# Shaping a minibinder against QueH

The target is QueH from Thermotoga, an epoxyqueuosine reductase that completes the synthesis of the tRNA base queuosine. The binding site spans several helices and two short loop segments, mixing aromatic and aliphatic side chains with charged ones.

Target sequence, possibly a single domain: MLIHVCCAPDLLTTLFHVKDAEFFFYNPNIQPPLEYRKREDAVRIVASYFSLKVIFGEYSVDEVKRWYSIVRDYRDLGEGSERCRRCISFLLERTAQEALKRGYNFFSTTLLASPKKDLSMIEEIGRVLEKKYGVVFYFKNFRKKGAYQEGVRLSRELGIYRQNYCGCVFSLLERKRRKPHVEASRENNSL

Starting binder, 64 residues: QRSPAAFSRAARRAIRRLVREWDRRYPGGRDFPQNREFLRLILQIALDEGVSPRDLRELFRHFF

Predicted starting complex, target first:
Amino acid sequence: MLIHVCCAPDLLTTLFHVKDAEFFFYNPNIQPPLEYRKREDAVRIVASYFSLKVIFGEYSVDEVKRWYSIVRDYRDLGEGSERCRRCISFLLERTAQEALKRGYNFFSTTLLASPKKDLSMIEEIGRVLEKKYGVVFYFKNFRKKGAYQEGVRLSRELGIYRQNYCGCVFSLLERKRRKPHVEASRENNSL
Amino acid sequence: QRSPAAFSRAARRAIRRLVREWDRRYPGGRDFPQNREFLRLILQIALDEGVSPRDLRELFRHFF
Repeated sequence: MLIHVCCAPDLLTTLFHVKDAEFFFYNPNIQPPLEYRKREDAVRIVASYFSLKVIFGEYSVDEVKRWYSIVRDYRDLGEGSERCRRCISFLLERTAQEALKRGYNFFSTTLLASPKKDLSMIEEIGRVLEKKYGVVFYFKNFRKKGAYQEGVRLSRELGIYRQNYCGCVFSLLERKRRKPHVEASRENNSL
Repeated sequence: QRSPAAFSRAARRAIRRLVREWDRRYPGGRDFPQNREFLRLILQIALDEGVSPRDLRELFRHFF
């Protein structure tokens, strides 16, 4: 089974449910490049600690442009919108293609460990890609049976970098506005 | 408010200023993940999505 990796904390949570998998760190949705490196370095620490096999996918200007071309036409406001559906579809399609190329029968994602993701939406995406590529989408709530709490504990013990936004420039800008929300919402009143 | 041309000029000046500041910090080359091409791309995406030229400084801070 090939498992897409979004970040180290969700990988740690996922490991309580899946042990004999290969992992695929592919995230052109993460900006800026320094944030991508912080998340990549954290995944390398986890991979070393647990002796995981991890494929590190392309992160380049061209790959970020491909991602942007997919999400730019979906002018939704905020996280969890059609923009995010397109983003996840982009990541999982590449994962399904890589799984097929390597002869895997199954693919999945550590996004199923995230408390902030819509699992029904991810399942829908996975089933479409399963039909398209002939690779089974392994759907499971990876947070169950205390896995989330143990993932948080291990993340702290290992000193793992914890992200504070989804990863894209849109979520980064939305996080900035959220912190001064009162001031941002009063901008119309101050003019 | 500002005309589209005035906004575009302000945006171009803001990008140029930040790129010059980047070049001062990393003379002689580019390293992934601190690639100059990524800087220009992300700043341009932010502008295309309605971030003001003034607010580009905040985004730029995340490149360091």

All structures and effects here come from computation, not from experiment. Each mutant is built on the template, meaning the best design so far, and compared with it. Mutations always refer to the binder.

## The binder's loop and second helix

What does p.Gln34Glu do to a loop residue that has no steady contact with the target? The modelled interface deteriorates, and no reliable binding arrangement emerges. The added negative charge may be unwelcome, but the contacts offer no explanation.

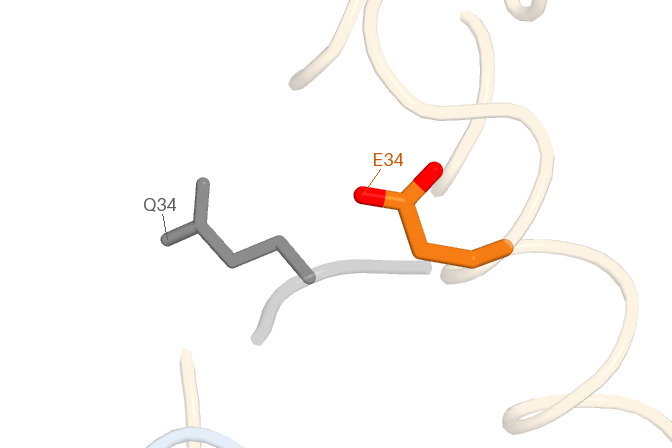
The p.Gln34Glu mutant overlaid on the template's pose, with the old side chain gray and the new one orange; target residues, blue in these close-ups, are too distant to appear. Only one of the repeated predictions is pictured each time, with dashes for its possible hydrogen bonds; a bond that most other predictions lack is treated as absent in the text.

How do p.Glu37Val, p.Leu41Trp and p.His62Phe fare together? In the template, Glu37 grazes the target's Val61, Leu41 rests on its Val64 and Lys65, and His62 meets its Leu172. This combination makes the modelled interface worse and leaves its placement uncertain. Tryptophan may be too bulky, though any of the three could be responsible.

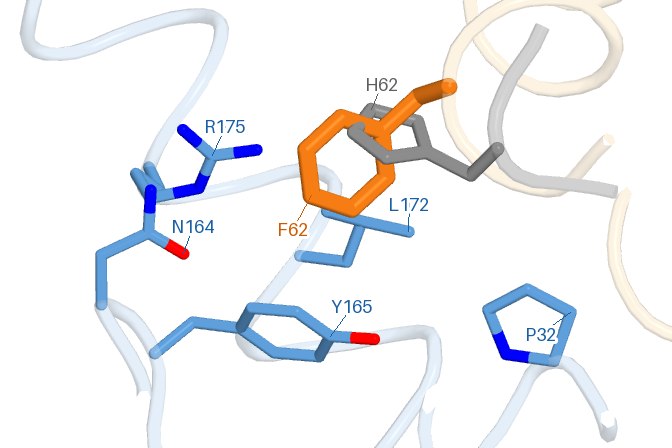
Overlay of p.His62Phe on the template's pose, near target Pro32, Leu172 and Arg175.

What comes of p.Phe38Tyr, p.Ile42Lys and p.Glu49Gln? Phe38 lies against the target's Pro33, Tyr59, Ser60, Val61 and Val64, Ile42 against its Gln31 and Val169, and Glu49 against its Phe170. The modelled interface deteriorates, with no dependable pose. Burying a lysine beside the target's Val169 could be costly, but that mutation is not tested alone.

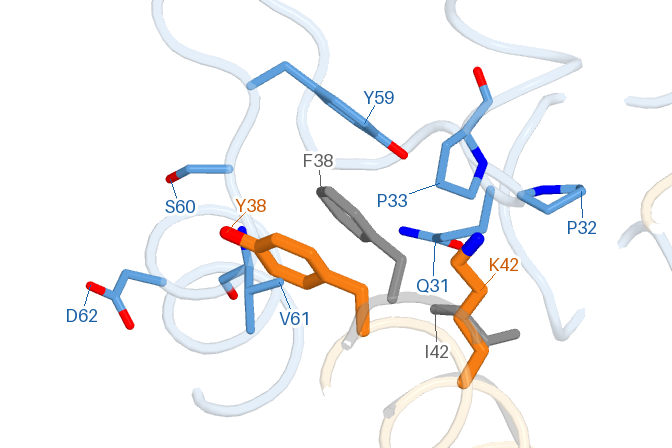
Overlay of p.Phe38Tyr and p.Ile42Lys on the template's pose, near target Gln31, Pro33, Tyr59 and Val61.

And p.Phe32Ser with p.Ile45Trp and p.Phe63Ile? Phe32 touches the target's Tyr36 and Tyr59, Ile45 its Tyr68, Val169 and Phe170, and Phe63 its Pro32. The result is a poorer modelled interface, without a settled position. Removing two rings and inserting a large one elsewhere plausibly spoils the fit.

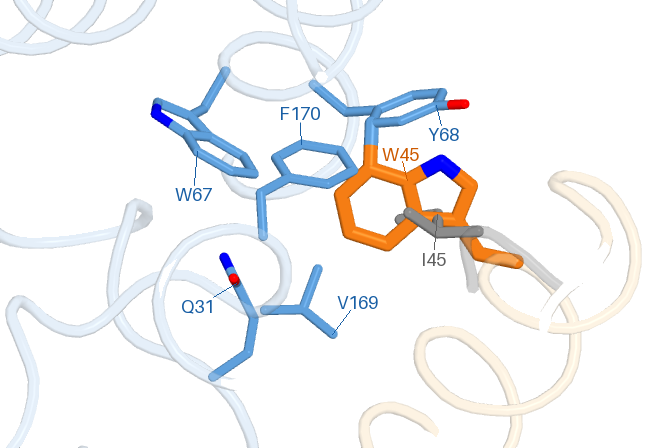
The p.Ile45Trp mutation among target Trp67, Tyr68, Val169 and Phe170.

What happens with p.Leu41Val alone, where leucine covers the target's Val64 and Lys65? The modelled interface deteriorates, and the binder cannot be placed with confidence. Valine is shorter and branches next to the backbone, so it may both reach less far and suit the helix less well.

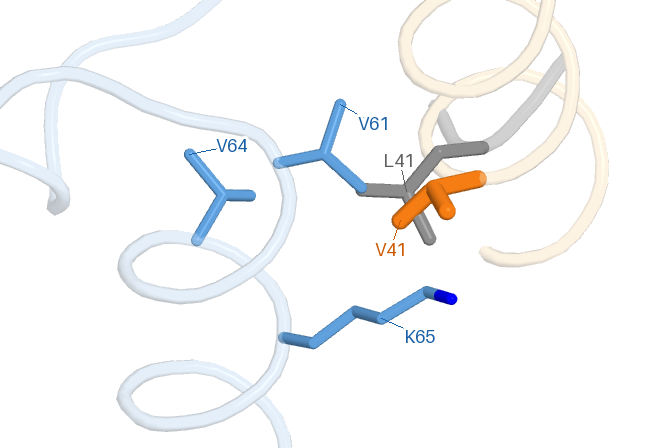
The p.Leu41Val mutation beside target Val61, Val64 and Lys65.

What is the effect of p.Phe38Pro, at the ring lying between the target's Pro33 and its stretch from Tyr59 to Val64? A worse modelled interface follows, with no trustworthy pose. Proline removes the broad ring and cannot donate a backbone hydrogen bond, which probably disturbs both packing and helix.

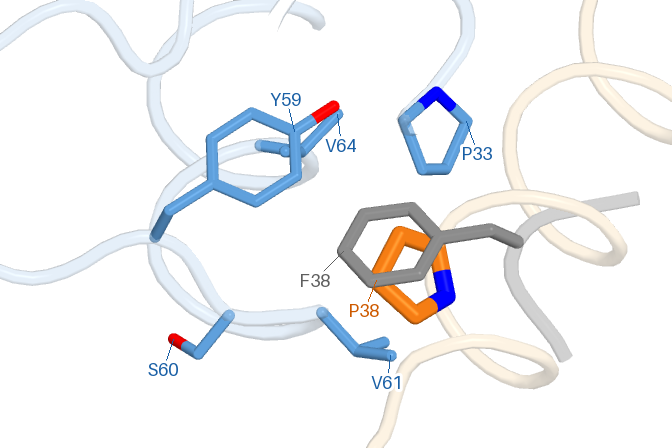
The p.Phe38Pro mutation facing target Pro33, Tyr59, Val61 and Val64.

Where do p.Glu37Arg, p.Leu41Ile and p.Glu58Thr lead? Glu37 skims the target's Val61, Leu41 contacts its Val64 and Lys65, and Glu58 lies along its Lys176. The modelled interface deteriorates and its geometry is unresolved. Leucine's shape may matter, as may the loss of an acid beside a lysine, but these effects cannot be separated.

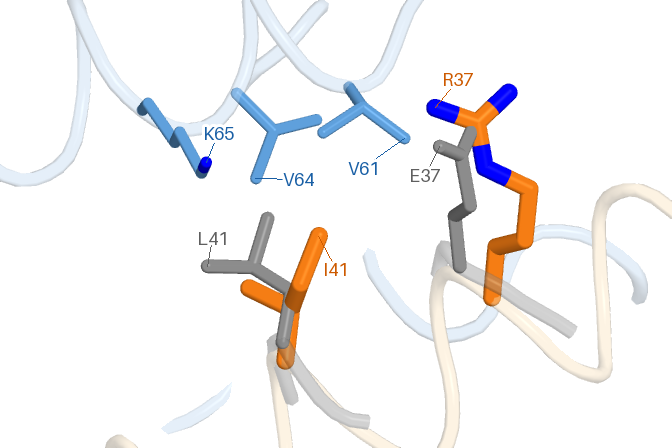
The p.Leu41Ile and p.Glu37Arg mutations near target Val61, Val64 and Lys65.

What about p.Glu49His, replacing a glutamate that leans on the target's Phe170? The modelled interface improves, and this mutant becomes the template. His49 keeps that contact and adds packing and a hydrogen bond to the target's Asp76. The binder's Asp48 also gains hydrogen bonds to the target's Tyr68 and Arg75, the latter involving backbone. Histidine likely suits this spot because it offers a ring to the phenylalanine and a donor to an aspartate that glutamate would repel.

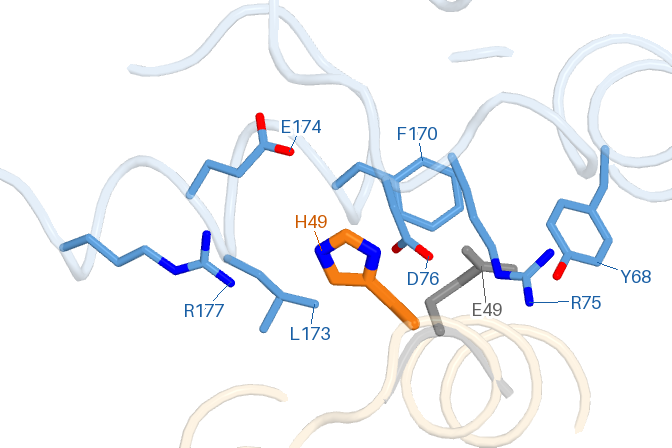
The p.Glu49His mutation near target Asp76, Phe170 and Glu174.

## The third helix and its neighbours

What does p.His62Leu do, now that His62 touches the target's Pro32 and Leu172? The modelled interface deteriorates sharply, leaving no credible pose. Although both partners are nonpolar, the position may need histidine's combination of a flat shape and polar atoms.

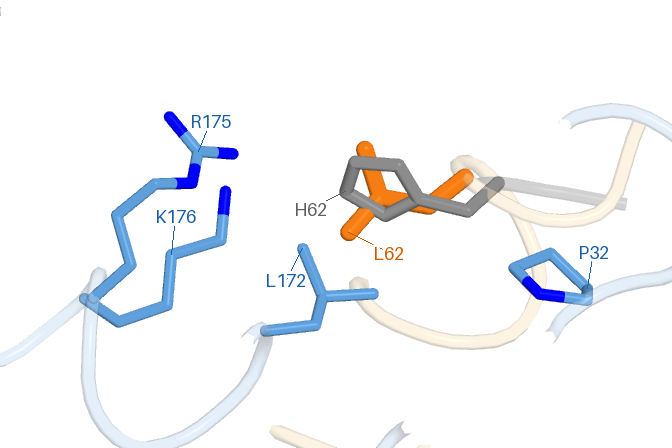
Overlay of p.His62Leu on the template's pose, near target Pro32, Leu172 and Lys176.

How does the template respond to p.Phe38His, p.His49Gly and p.His62Ile? Phe38 contacts the target's Pro33 and Tyr59 through Val61, His49 its Asp76 and Phe170, and His62 its Pro32 and Leu172. The modelled interface is far worse, and the binder's position is unclear. Glycine cannot make the side-chain bond to the target's Asp76, and losing His62 is already costly alone, so the mutation at position 38 need not be to blame.

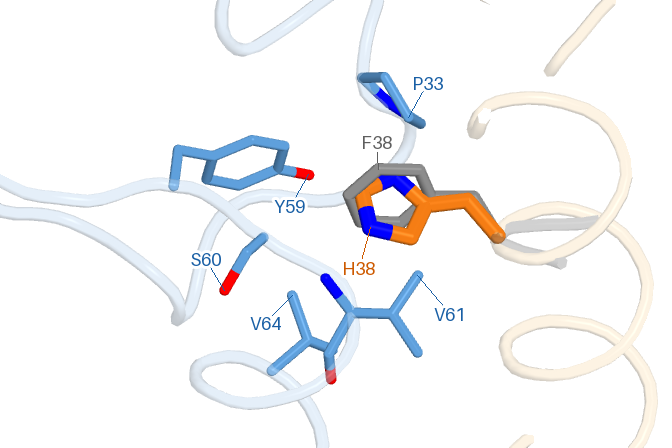
The p.Phe38His mutation near target Pro33, Tyr59 and Val61.

What follows from p.Pro33Ala, p.Phe63Leu and p.Phe64Leu? The binder's Pro33 meets the target's own Pro33 and Arg37, Phe63 covers the target's Pro32 and Pro33, and Phe64 brushes its Leu34. A large deterioration of the modelled interface results, with no firm placement. Aromatic rings pack well against prolines, so losing Phe63 is one possible cause, and a looser binder loop is another.

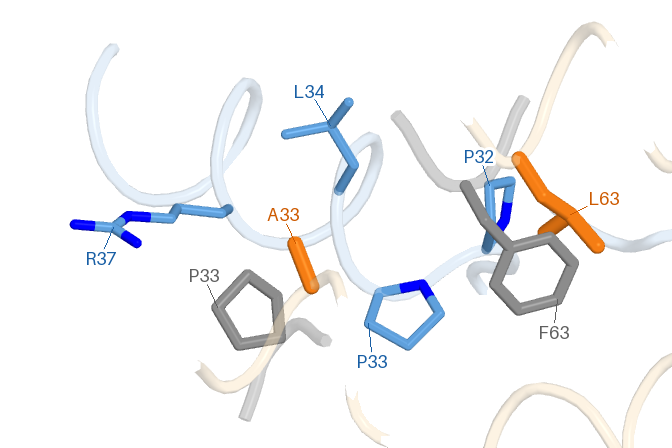
The p.Phe63Leu and p.Pro33Ala mutations near target Pro32, Pro33, Leu34 and Arg37.

What changes with p.Asp55Glu, at an aspartate with no lasting target contact? Here the modelled interface improves, and the mutation is carried forward. Glu55 forms a salt bridge with the target's Arg177, while the binder's His62 gains packing and a hydrogen bond to the target's Lys176. The extra methylene probably brings the same charge within reach of the arginine.

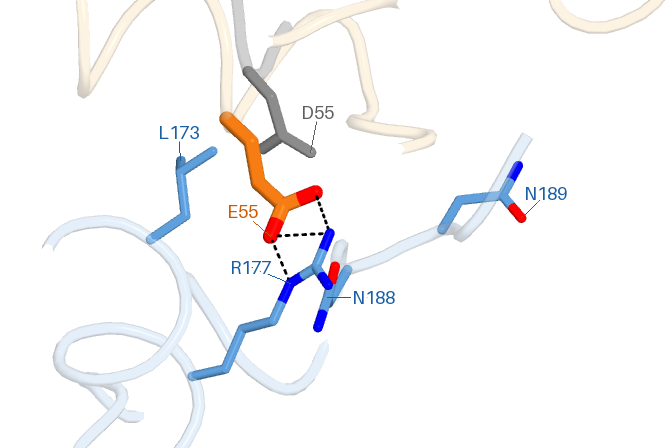
The p.Asp55Glu mutation beside target Leu173 and Arg177.

## The centre and the turn between helices

How does p.Ile42Leu behave, where isoleucine nestles among the target's Gln31, Pro32, Pro33 and Val169? The modelled interface deteriorates greatly, and no convincing pose remains. The two residues are the same size, which suggests that this spot favors branching close to the backbone.

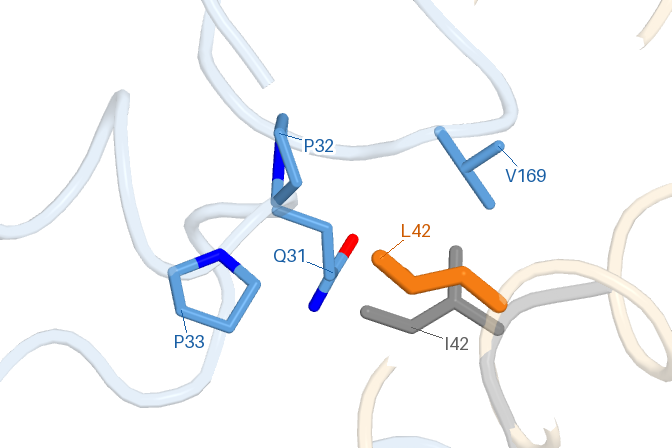
The p.Ile42Leu mutation among target Gln31, Pro32, Pro33 and Val169.

What do p.Val51Leu, p.Glu55Lys and p.Leu59Val bring? Val51 touches the target's Leu173, Glu55 pairs with its Arg177, and Leu59 rests on its Val169. They leave the modelled interface much worse and the docking uncertain. Putting a positive charge opposite the arginine is a likely contributor, though the other mutations could matter too.

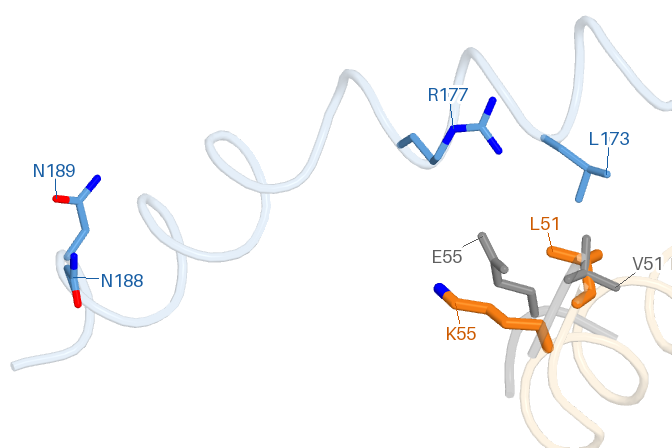
The p.Val51Leu and p.Glu55Lys mutations near target Leu173 and Arg177.

What about p.Ile42Val, p.Ile45Met and p.Val51Ala together? Ile42 contacts the target's Gln31 through Pro33 and Val169, Ile45 its Tyr68 and Phe170, and Val51 its Leu173. The modelled interface improves, and all three enter the template. Met45 keeps the old partners and adds the target's Gln31, Trp67 and Val169. Val42 retains only the target's Gln31 and Val169, and Ala51 just grazes its Leu173 and Arg177. Elsewhere, the binder's Phe38 regains the target's Val64, and His49 hydrogen bonds to the target's Glu174. Flexible methionine may fill the aromatic hollow while the smaller residues let the binder settle, but credit belongs to the set.

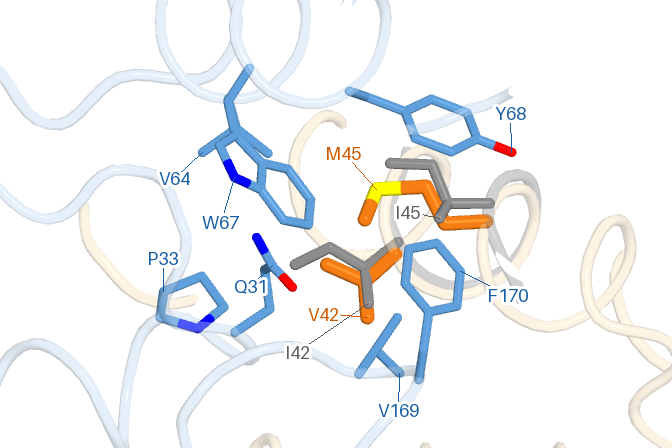
The p.Ile45Met and p.Ile42Val mutations near target Gln31, Trp67, Tyr68, Val169 and Phe170.

What happens with p.Gln1Met, p.Arg2Val and p.Phe38His? The first two positions make no steady contact, while Phe38 spans the target's Pro33, Tyr59, Ser60, Val61 and Val64. The modelled interface is essentially unchanged, so the template stays. Met1 and Val2 remain unengaged, and His38 keeps the target's Pro33, Tyr59 and Val61. The binder's Phe32 and Pro33 gain contacts along the target's Tyr59 to Val61, while Val42 and Met45 lose the target's Val169, and Met45 also its Trp67. A smaller ring seems tolerable here, with gains and losses perhaps cancelling.

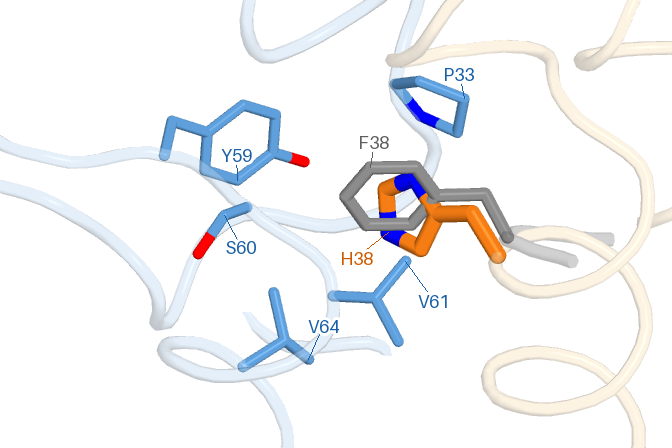
The p.Phe38His mutation facing target Pro33, Tyr59, Ser60, Val61 and Val64.

## The interface as a whole

The best design carries p.Ile42Val, p.Ile45Met, p.Glu49His, p.Val51Ala and p.Asp55Glu. Its modelled interface is far better than the starting one and is predicted with confidence.

Final binder: QRSPAAFSRAARRAIRRLVREWDRRYPGGRDFPQNREFLRLVLQMALDHGASPRELRELFRHFF

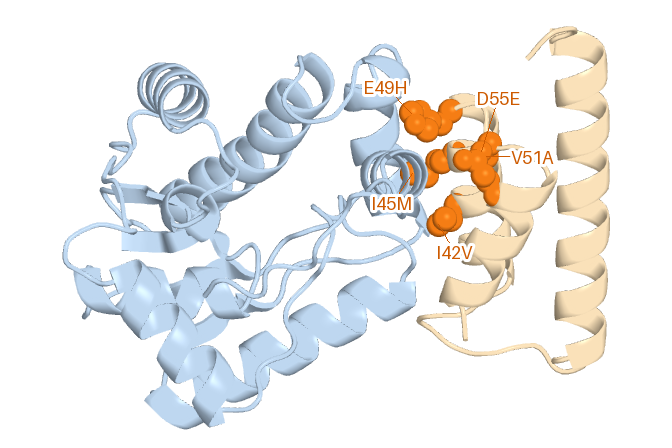
The final complex, with the target pale blue, the binder pale orange and side chains that differ from the start as orange spheres.

The predictions favor a nonpolar centre of closely matched shape. On the binder, that means a ring at 38, leucine at 41, and valine or isoleucine at 42. Methionine at 45 suits the target's Trp67, Tyr68 and Phe170, at least alongside Val42 and Ala51. The binder's Phe32 and Phe63 cover the target's tyrosines and prolines respectively, though neither is tested alone.

Around this centre, the models favor polar partners with enough reach: His49 for the target's Asp76 and Glu174, Asp48 for its Tyr68 and Arg75, Glu55 for its Arg177, and Glu58 and His62 for its Lys176. They disfavor glutamate at binder position 34, proline at 38, valine at 41, and leucine at 42 or 62. Lysine at 42 or 55 and tryptophan at 41 or 45 also look risky, although that evidence comes only from combined mutations.